The target was Transcriptional regulator, AbiEi antitoxin, Type IV TA system.

Target sequence (residues unprefixed): MYNEIPNYGLRAYALFFSRHSLSEEFSQSDLDWIVGESMKKKIFSLLLNNGWIKKISHNSYKCVNPEIILKGLLEFKVPEIIKKSKKPYAFTGLSAVEVWSDYSYIQRGKEKSPYYIKILKKDLNYWKKFFNAYRIPNYIKIGSTIGEFVILEPVEKLNSAEKNEIKVETLKETEKIAKANSFYAYPYNYMKEKYGTITA

Starting Fv (heavy H: and light L:, each numbered sequentially): VH: QVQLQQPGTDLVKPGASVKLSCKASGYDFTRGSVHWVKQRPGQGLEWIGNIDPLDDSTNQNEKFKNKATLTVDKSSSTAYMHLSSLTSEDSAVYYCAIVYPDLDYWGQGTTLTVSS VL: DIVMTQSQKFMSTSVGDRVSVTCKASQNIRKNVAWYQQKPGQSPKALIYSASTRFSGVPDRFTGSGSGTDFTLTISDVQSEDLTEYFCEQDYSKPFTFGGGTKLEIK

Co-folded model of the target and the binder:
Amino acid sequence: MYNEIPNYGLRAYALFFSRHSLSEEFSQSDLDWIVGESMKKKIFSLLLNNGWIKKISHNSYKCVNPEIILKGLLEFKVPEIIKKSKKPYAFTGLSAVEVWSDYSYIQRGKEKSPYYIKILKKDLNYWKKFFNAYRIPNYIKIGSTIGEFVILEPVEKLNSAEKNEIKVETLKETEKIAKANSFYAYPYNYMKEKYGTITA
Amino acid sequence: QVQLQQPGTDLVKPGASVKLSCKASGYDFTRGSVHWVKQRPGQGLEWIGNIDPLDDSTNQNEKFKNKATLTVDKSSSTAYMHLSSLTSEDSAVYYCAIVYPDLDYWGQGTTLTVSS
Amino acid sequence: DIVMTQSQKFMSTSVGDRVSVTCKASQNIRKNVAWYQQKPGQSPKALIYSASTRFSGVPDRFTGSGSGTDFTLTISDVQSEDLTEYFCEQDYSKPFTFGGGTKLEIK
Repeated sequence: MYNEIPNYGLRAYALFFSRHSLSEEFSQSDLDWIVGESMKKKIFSLLLNNGWIKKISHNSYKCVNPEIILKGLLEFKVPEIIKKSKKPYAFTGLSAVEVWSDYSYIQRGKEKSPYYIKILKKDLNYWKKFFNAYRIPNYIKIGSTIGEFVILEPVEKLNSAEKNEIKVETLKETEKIAKANSFYAYPYNYMKEKYGTITA
Repeated sequence: QVQLQQPGTDLVKPGASVKLSCKASGYDFTRGSVHWVKQRPGQGLEWIGNIDPLDDSTNQNEKFKNKATLTVDKSSSTAYMHLSSLTSEDSAVYYCAIVYPDLDYWGQGTTLTVSS
Repeated sequence: DIVMTQSQKFMSTSVGDRVSVTCKASQNIRKNVAWYQQKPGQSPKALIYSASTRFSGVPDRFTGSGSGTDFTLTISDVQSEDLTEYFCEQDYSKPFTFGGGTKLEIK
């Protein structure tokens, strides 16, 4: 899995790529006279763990093609990785609107791709560690960043439905969310027309 | 758990070709570099080359440039080494090995016998 | 090509001893040396990389040292299972090359 990296890692990758392109291997000595020994190890560990360089031998490395990395950063990872979780969850909020509208409404894009996920309050620490392990930015209730991120909605009791093997908020609650905001009139009307079951 | 599965033996005639396999499991195949090593009794270990499964790029020992061709099949997580124009000097154990950030693991090796 | 020379093909030792296996590179290779153990009929097992760093799960009795051209694998408190063959390898420059091996035998 290819993940974003902090600025100091990006600058180091740029230096390696500028010196060696994709064809030449390099060692940790490339950063001799530039950074201290502890920072050198940190940079290489960072780039290796996030897929920006790969280890060829015990002491040699090669840049990963930046096109592969950049394309990988824009892939939607959350739907696949969440299947590996050991705790209950349901897509909620606008993520549930996407599911129940049969994706006639799509909030996800390259600039921002939020996933709203309802989880048990007691499992909050588990979920923060889970998404951090996959380097997916995650926030409690409110937050935003460029690209893919998760908004965790802690609840005391998790009620959910299943649509097309997707664990999701109930239709009734999802329609309520879509009705409450005029920007979602299209998906609200779609769900009302298709499911016709929600009359107060 | 990392596993590199190689056939235990292969018997071939001089002048023929053979394709040795190395099936990987238990790690991300595209993140590891696959190396091939030759071992003849009493002659030690010789590095043949390596292949990067992500982009199929190779580095090869010049000694084996016209002898060995390295390929991968990402869909089956399998690395291959094709050996051509076999002679008795090609009789050896051939290992595949991976180098991955936290791993250095070797297959069991394939004993290739070229009958003279 | 960089030649890795293990000048002693055989070394005699006893359980409980301290033994040192040496490896000399034909040029300065900094610390770009790995050490492997190979038991009869088995594939090599990596012990040490970067001259002195143990792989996970390798017993503390295995230590590596050296820089430049002269490298040493030291086995303290030799165990019976350690009486086998050891190879050095350089990964400084392609082609990667191995030493000829050193067999530890019971005295």

Nothing was measured in the lab, so every structure and effect here is a computed prediction.

## Variant 1

H:L54F with L:A34L rendered the binder less sticky in the prediction, leaving no reliable pose. H:Leu54 in CDR-H2 had packed against target Ile68, and L:Ala34 had grazed His58. Either larger side chain may have crowded its site.

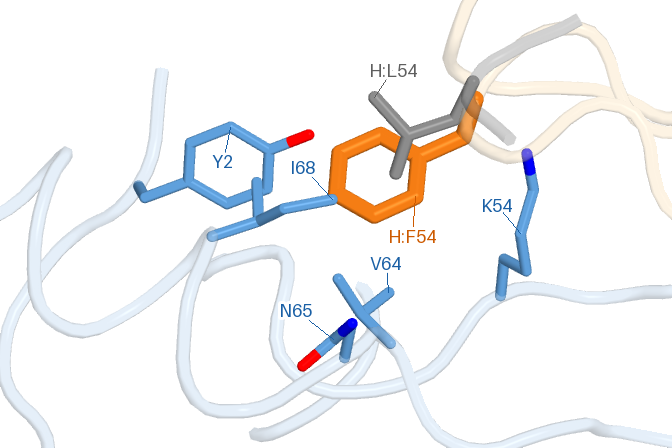
H:L54F on the parent's pose near target Val64 and Ile68, with the old side chain gray, the new one orange and target residues blue. Here and below, any dashes link polar atoms that lie close in one sampled model; some don't hold up in repeat predictions, and the text doesn't count them.

## Variant 2

H:D52N with H:D55A pushed predicted binding downward, and the pose became uncertain. H:Asp52 had formed salt bridges with target Lys54 and Lys62, while H:Asp55 lay just within reach of Lys62. Removing negative charge beside these lysines was the likely cost.

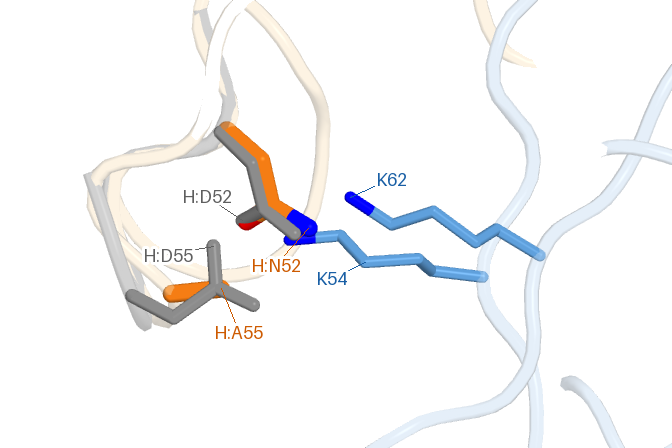
H:D52N and H:D55A on the parent's pose, with target Lys54 and Lys62.

## Variant 3

For H:S57R with L:R30L, the computed consequence was a loss in complex formation, with no dependable pose. H:Ser57 had hydrogen-bonded to target Lys62, and L:Arg30 to Ser29. Arginine might repel that lysine, and leucine's side chain cannot hydrogen-bond.

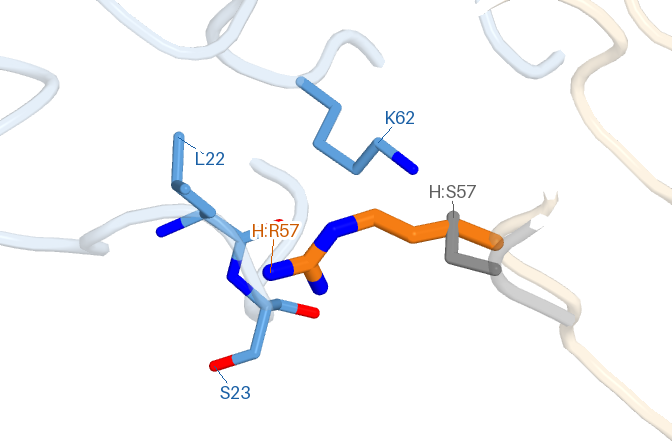
H:S57R on the parent's pose, with target Leu22, Ser23 and Lys62.

## Variant 4

H:Y100S with L:Y49E made the binder stickier in the model and became the parent sequence. Framework residue L:Glu49 kept the tyrosine's packing against target His58 and added a salt bridge to Lys55. H:Ser100 brushed Lys55, where the tyrosine had made no stable contact. H:Gly32 gained a backbone hydrogen bond to Lys54, while H:Arg31 lost its bond to Met1. Charge pairing plausibly helped, though neither mutation was tested alone.

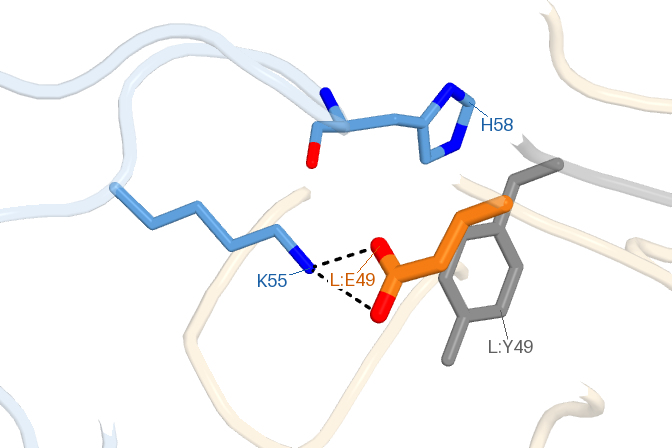
L:Y49E with target Lys55 and His58.

## Variant 5

H:D104Y with L:E49R lowered predicted binding and changed the pose. H:Asp104 had hydrogen-bonded to target His58, and L:Glu49 had paired with Lys55. Now H:Tyr104 lay against Trp33 and L:Arg49 bonded to Ser18, suggesting that the original site favored the acids.

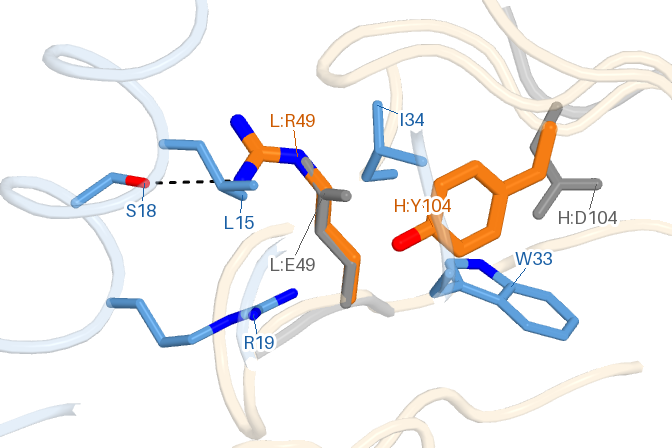
H:D104Y and L:E49R, with the old binder laid onto the new pose near target Ser18 and Trp33.

## Variant 6

H:D28N with H:S33K brought a large predicted loss and no trustworthy pose. In CDR-H1, H:Asp28 had only skimmed target Met1, whereas H:Ser33 had sat against Ile56. A long, charged lysine probably fitted poorly against that hydrophobic residue, although the mutations were not separated.

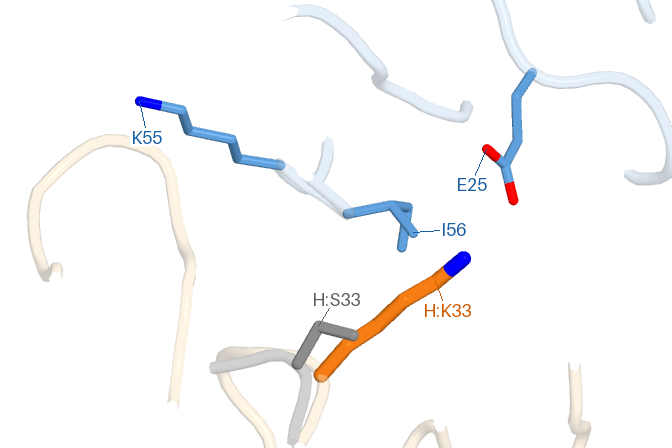
H:S33K on the parent's pose, with target Glu25, Lys55 and Ile56.

## Variant 7

H:L54E with the reversion L:E49Y left the binder far less sticky in the model, without a credible pose. H:Leu54 had packed against target Val64, a poor partner for a carboxylate, and restoring tyrosine removed the acid that paired with Lys55. Both could have contributed.

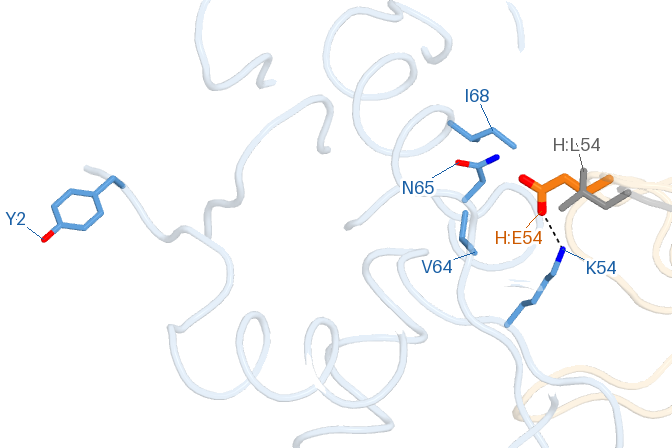
H:L54E with target Lys54, Val64 and Ile68.

## Variant 8

L:D91K alone drove predicted binding sharply downward, and no reliable pose remained. L:Asp91 in CDR-L3 had nestled against target Ser57, His58 and Asn59, hydrogen-bonding to Ser57 and the backbone of the other two. Lysine is longer and cannot accept hydrogen bonds, so it probably dismantled this anchor.

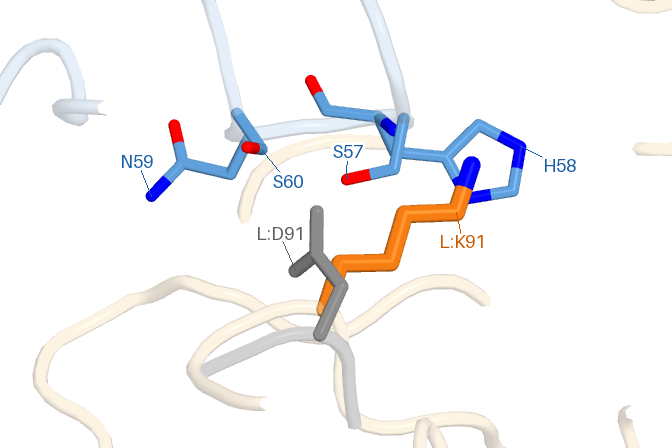
L:D91K on the parent's pose, with target Ser57, His58 and Asn59.

## Variant 9

L:N32S with L:F55Y made essentially no difference to predicted complex formation, and the parent sequence stayed. Packing by L:Asn32 on target Asn59 and by L:Phe55 on His58 dwindled to glancing contact, and H:Asp104 stopped packing against His58. These contacts appeared to matter little.

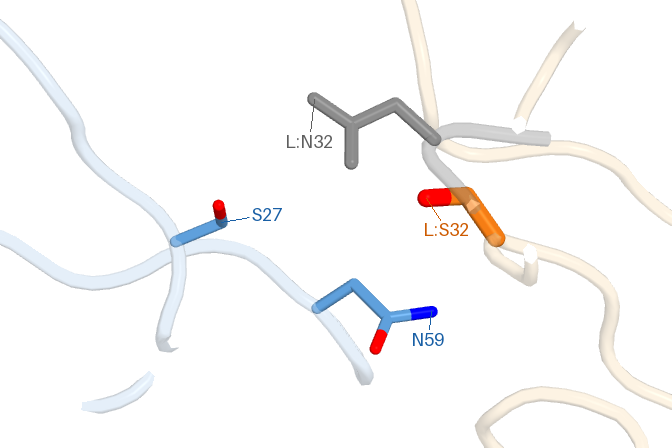
L:N32S with target Ser27 and Asn59.

## Variant 10

H:S33L with H:D55Y reduced the binder's predicted stickiness and left its placement uncertain. H:Ser33 had rested against target Ile56, and H:Asp55 had formed a salt bridge with Lys62 in this parent. Crowding beside Ile56, the lost charge, or both could explain it.

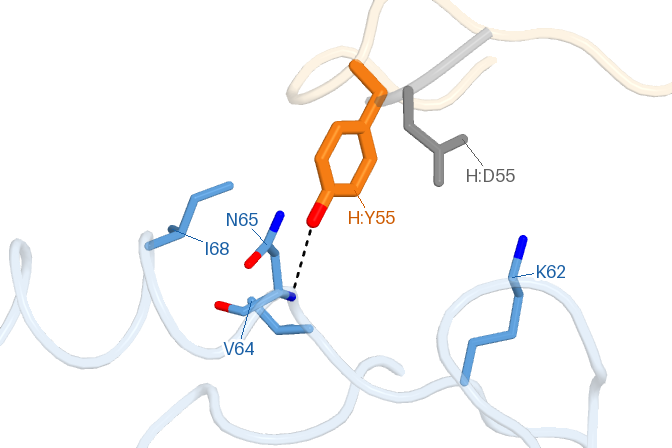
H:D55Y with target Lys62, Val64, Asn65 and Ile68.

## Variant 11

H:L103D pushed predicted binding upward and was carried into the parent sequence. Neither leucine nor aspartate at this CDR-H3 position held a lasting target contact. L:Asp91 gained a hydrogen bond to target His58, while L:Ala34 and L:Tyr36 lost their contacts with it. The contacts did not clearly explain the gain, which may have been indirect.

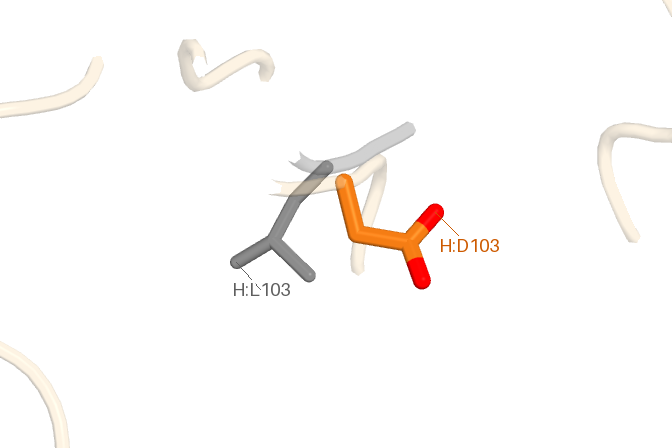
H:L103D, with no target residue close enough to draw.

## Variant 12

H:V99I left computed complex formation about the same and was not adopted. H:Val99 had packed against target Lys55 and Ser57, and the larger isoleucine also reached Ile56 and His58. L:Ala34 regained His58, and L:Asp91 traded a hydrogen bond to His58 for one to Ser57. Broader contact brought no evident benefit.

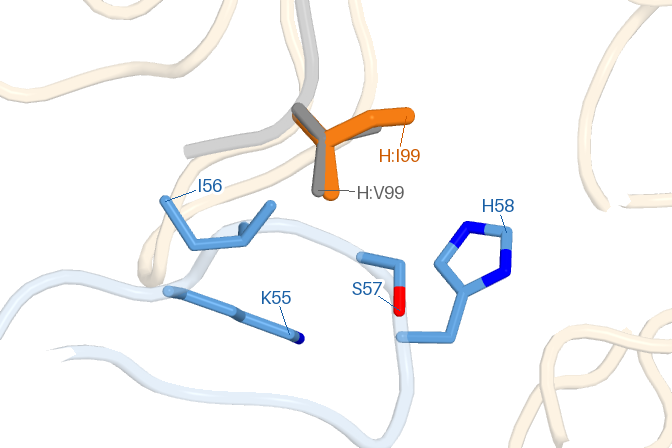
H:V99I with target Lys55, Ile56, Ser57 and His58.

## Variant 13

H:V99I with L:F96L rendered the binder stickier in the prediction, and both entered the parent sequence. H:Ile99 added target His58 to the valine's contacts, while L:Leu96 only grazed Ser57, where phenylalanine had packed. L:Ala34 and L:Tyr36 settled against His58 and H:Leu54 against Lys54, though L:Asp91 lost a hydrogen bond to His58. Since H:V99I alone had been neutral, L:F96L seemed to matter, perhaps by making room for isoleucine or the target loop.

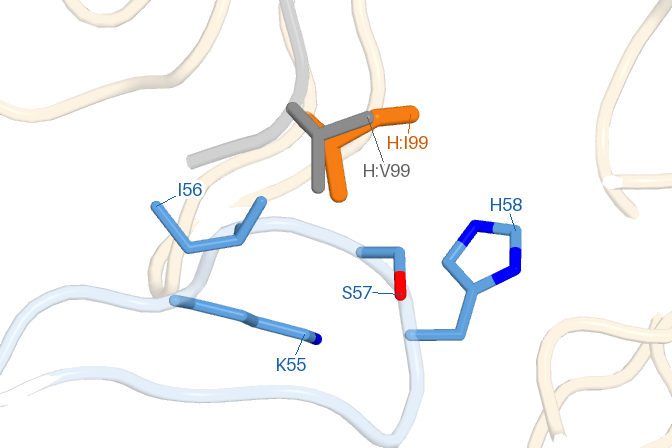
H:V99I with target residues Lys55 through His58.

## Variant 14

H:S57T with L:D91E moved predicted binding downward. H:Thr57 preserved the hydrogen bond to target Lys62. L:Glu91 still bonded to His58 and Asn59, but lost the aspartate's hold on Ser57 and on the Asn59 backbone, while L:Phe55 gained packing against His58. The longer acid was the likelier cause, though it was not isolated.

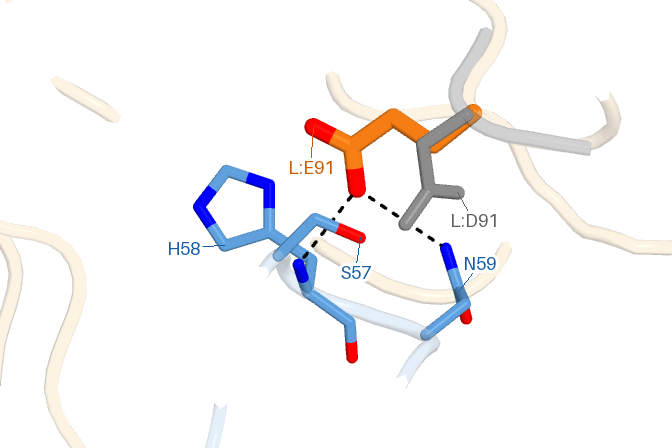
L:D91E, with the old binder laid onto the new pose near target Ser57, His58 and Asn59.

## Variant 15

For H:R31V, the predicted consequence was a loss. H:Arg31 had hydrogen-bonded to the backbone of target Leu48, whereas valine simply lay against Arg135. H:Pro101 also lost its packing on Lys55. Arginine's long reach as a hydrogen-bond donor probably mattered here.

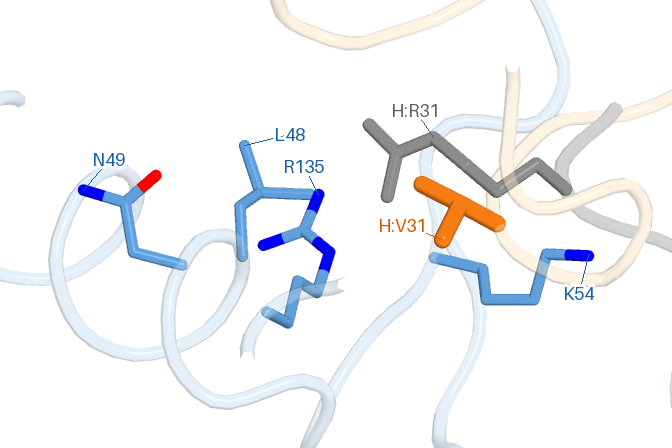
H:R31V with target Leu48, Asn49, Lys54 and Arg135.

## Variant 16

H:R31Q with H:D104E made the binder less sticky in the model. Like valine, glutamine missed the target Leu48 backbone and rested against Arg135. H:Glu104 kept the hydrogen bond to His58 but not the packing. L:Tyr36 gained a bond to His58, while H:Leu54 lost Lys54 and H:Pro101 lost Lys55. The result again pointed to arginine, although H:D104E may have contributed.

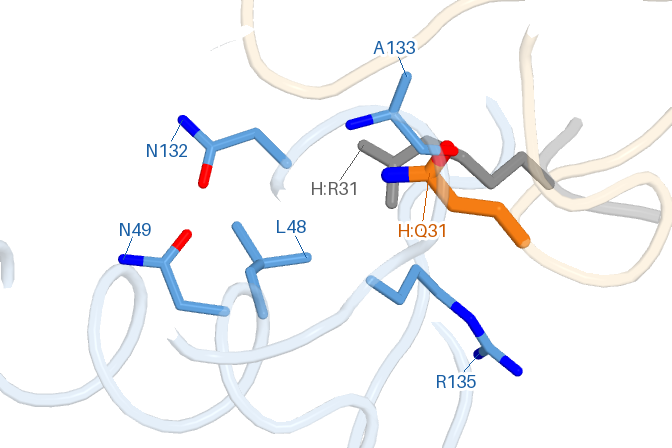
H:R31Q with target Leu48, Asn49 and Arg135.

## Final design and target preferences

Variant 13 was the overall best, carrying H:V99I, H:Y100S, H:L103D, L:Y49E and L:F96L. It was predicted to bind far better than the start, with moderate confidence in its interface.

Final sequence: VH: QVQLQQPGTDLVKPGASVKLSCKASGYDFTRGSVHWVKQRPGQGLEWIGNIDPLDDSTNQNEKFKNKATLTVDKSSSTAYMHLSSLTSEDSAVYYCAIISPDDDYWGQGTTLTVSS VL: DIVMTQSQKFMSTSVGDRVSVTCKASQNIRKNVAWYQQKPGQSPKALIESASTRFSGVPDRFTGSGSGTDFTLTISDVQSEDLTEYFCEQDYSKPLTFGGGTKLEIK

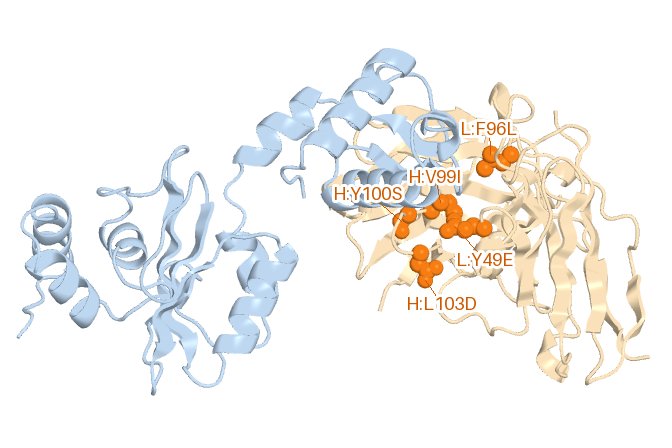
The whole final complex, with the target pale blue, the binder pale orange and side chains differing from the start as orange spheres.

The predictions favored a binder gripping the target's strand and loop from Lys54 to Lys62. Acids suited the lysines: H:Asp52 and H:Asp55 for Lys54 and Lys62, and L:Glu49 for Lys55. The Ser57–Asn59 stretch favored a short hydrogen-bond acceptor, L:Asp91, with H:Asp104 also holding His58. Arginine at H:31 reached the Leu48 backbone, and small H:Ser33 sat against Ile56. Aliphatic side chains served at H:Leu54, beside Val64, and in the H:Ile99 and L:Leu96 pairing. H:Asp103 helped without a steady contact.

The clearest things to avoid, according to the predictions, were lysine at L:91 and loss of H:Arg31. Evidence from paired mutations also argued against removing or lengthening the contacting acids, adding positive charge near the target's lysines, and putting bulk at H:33.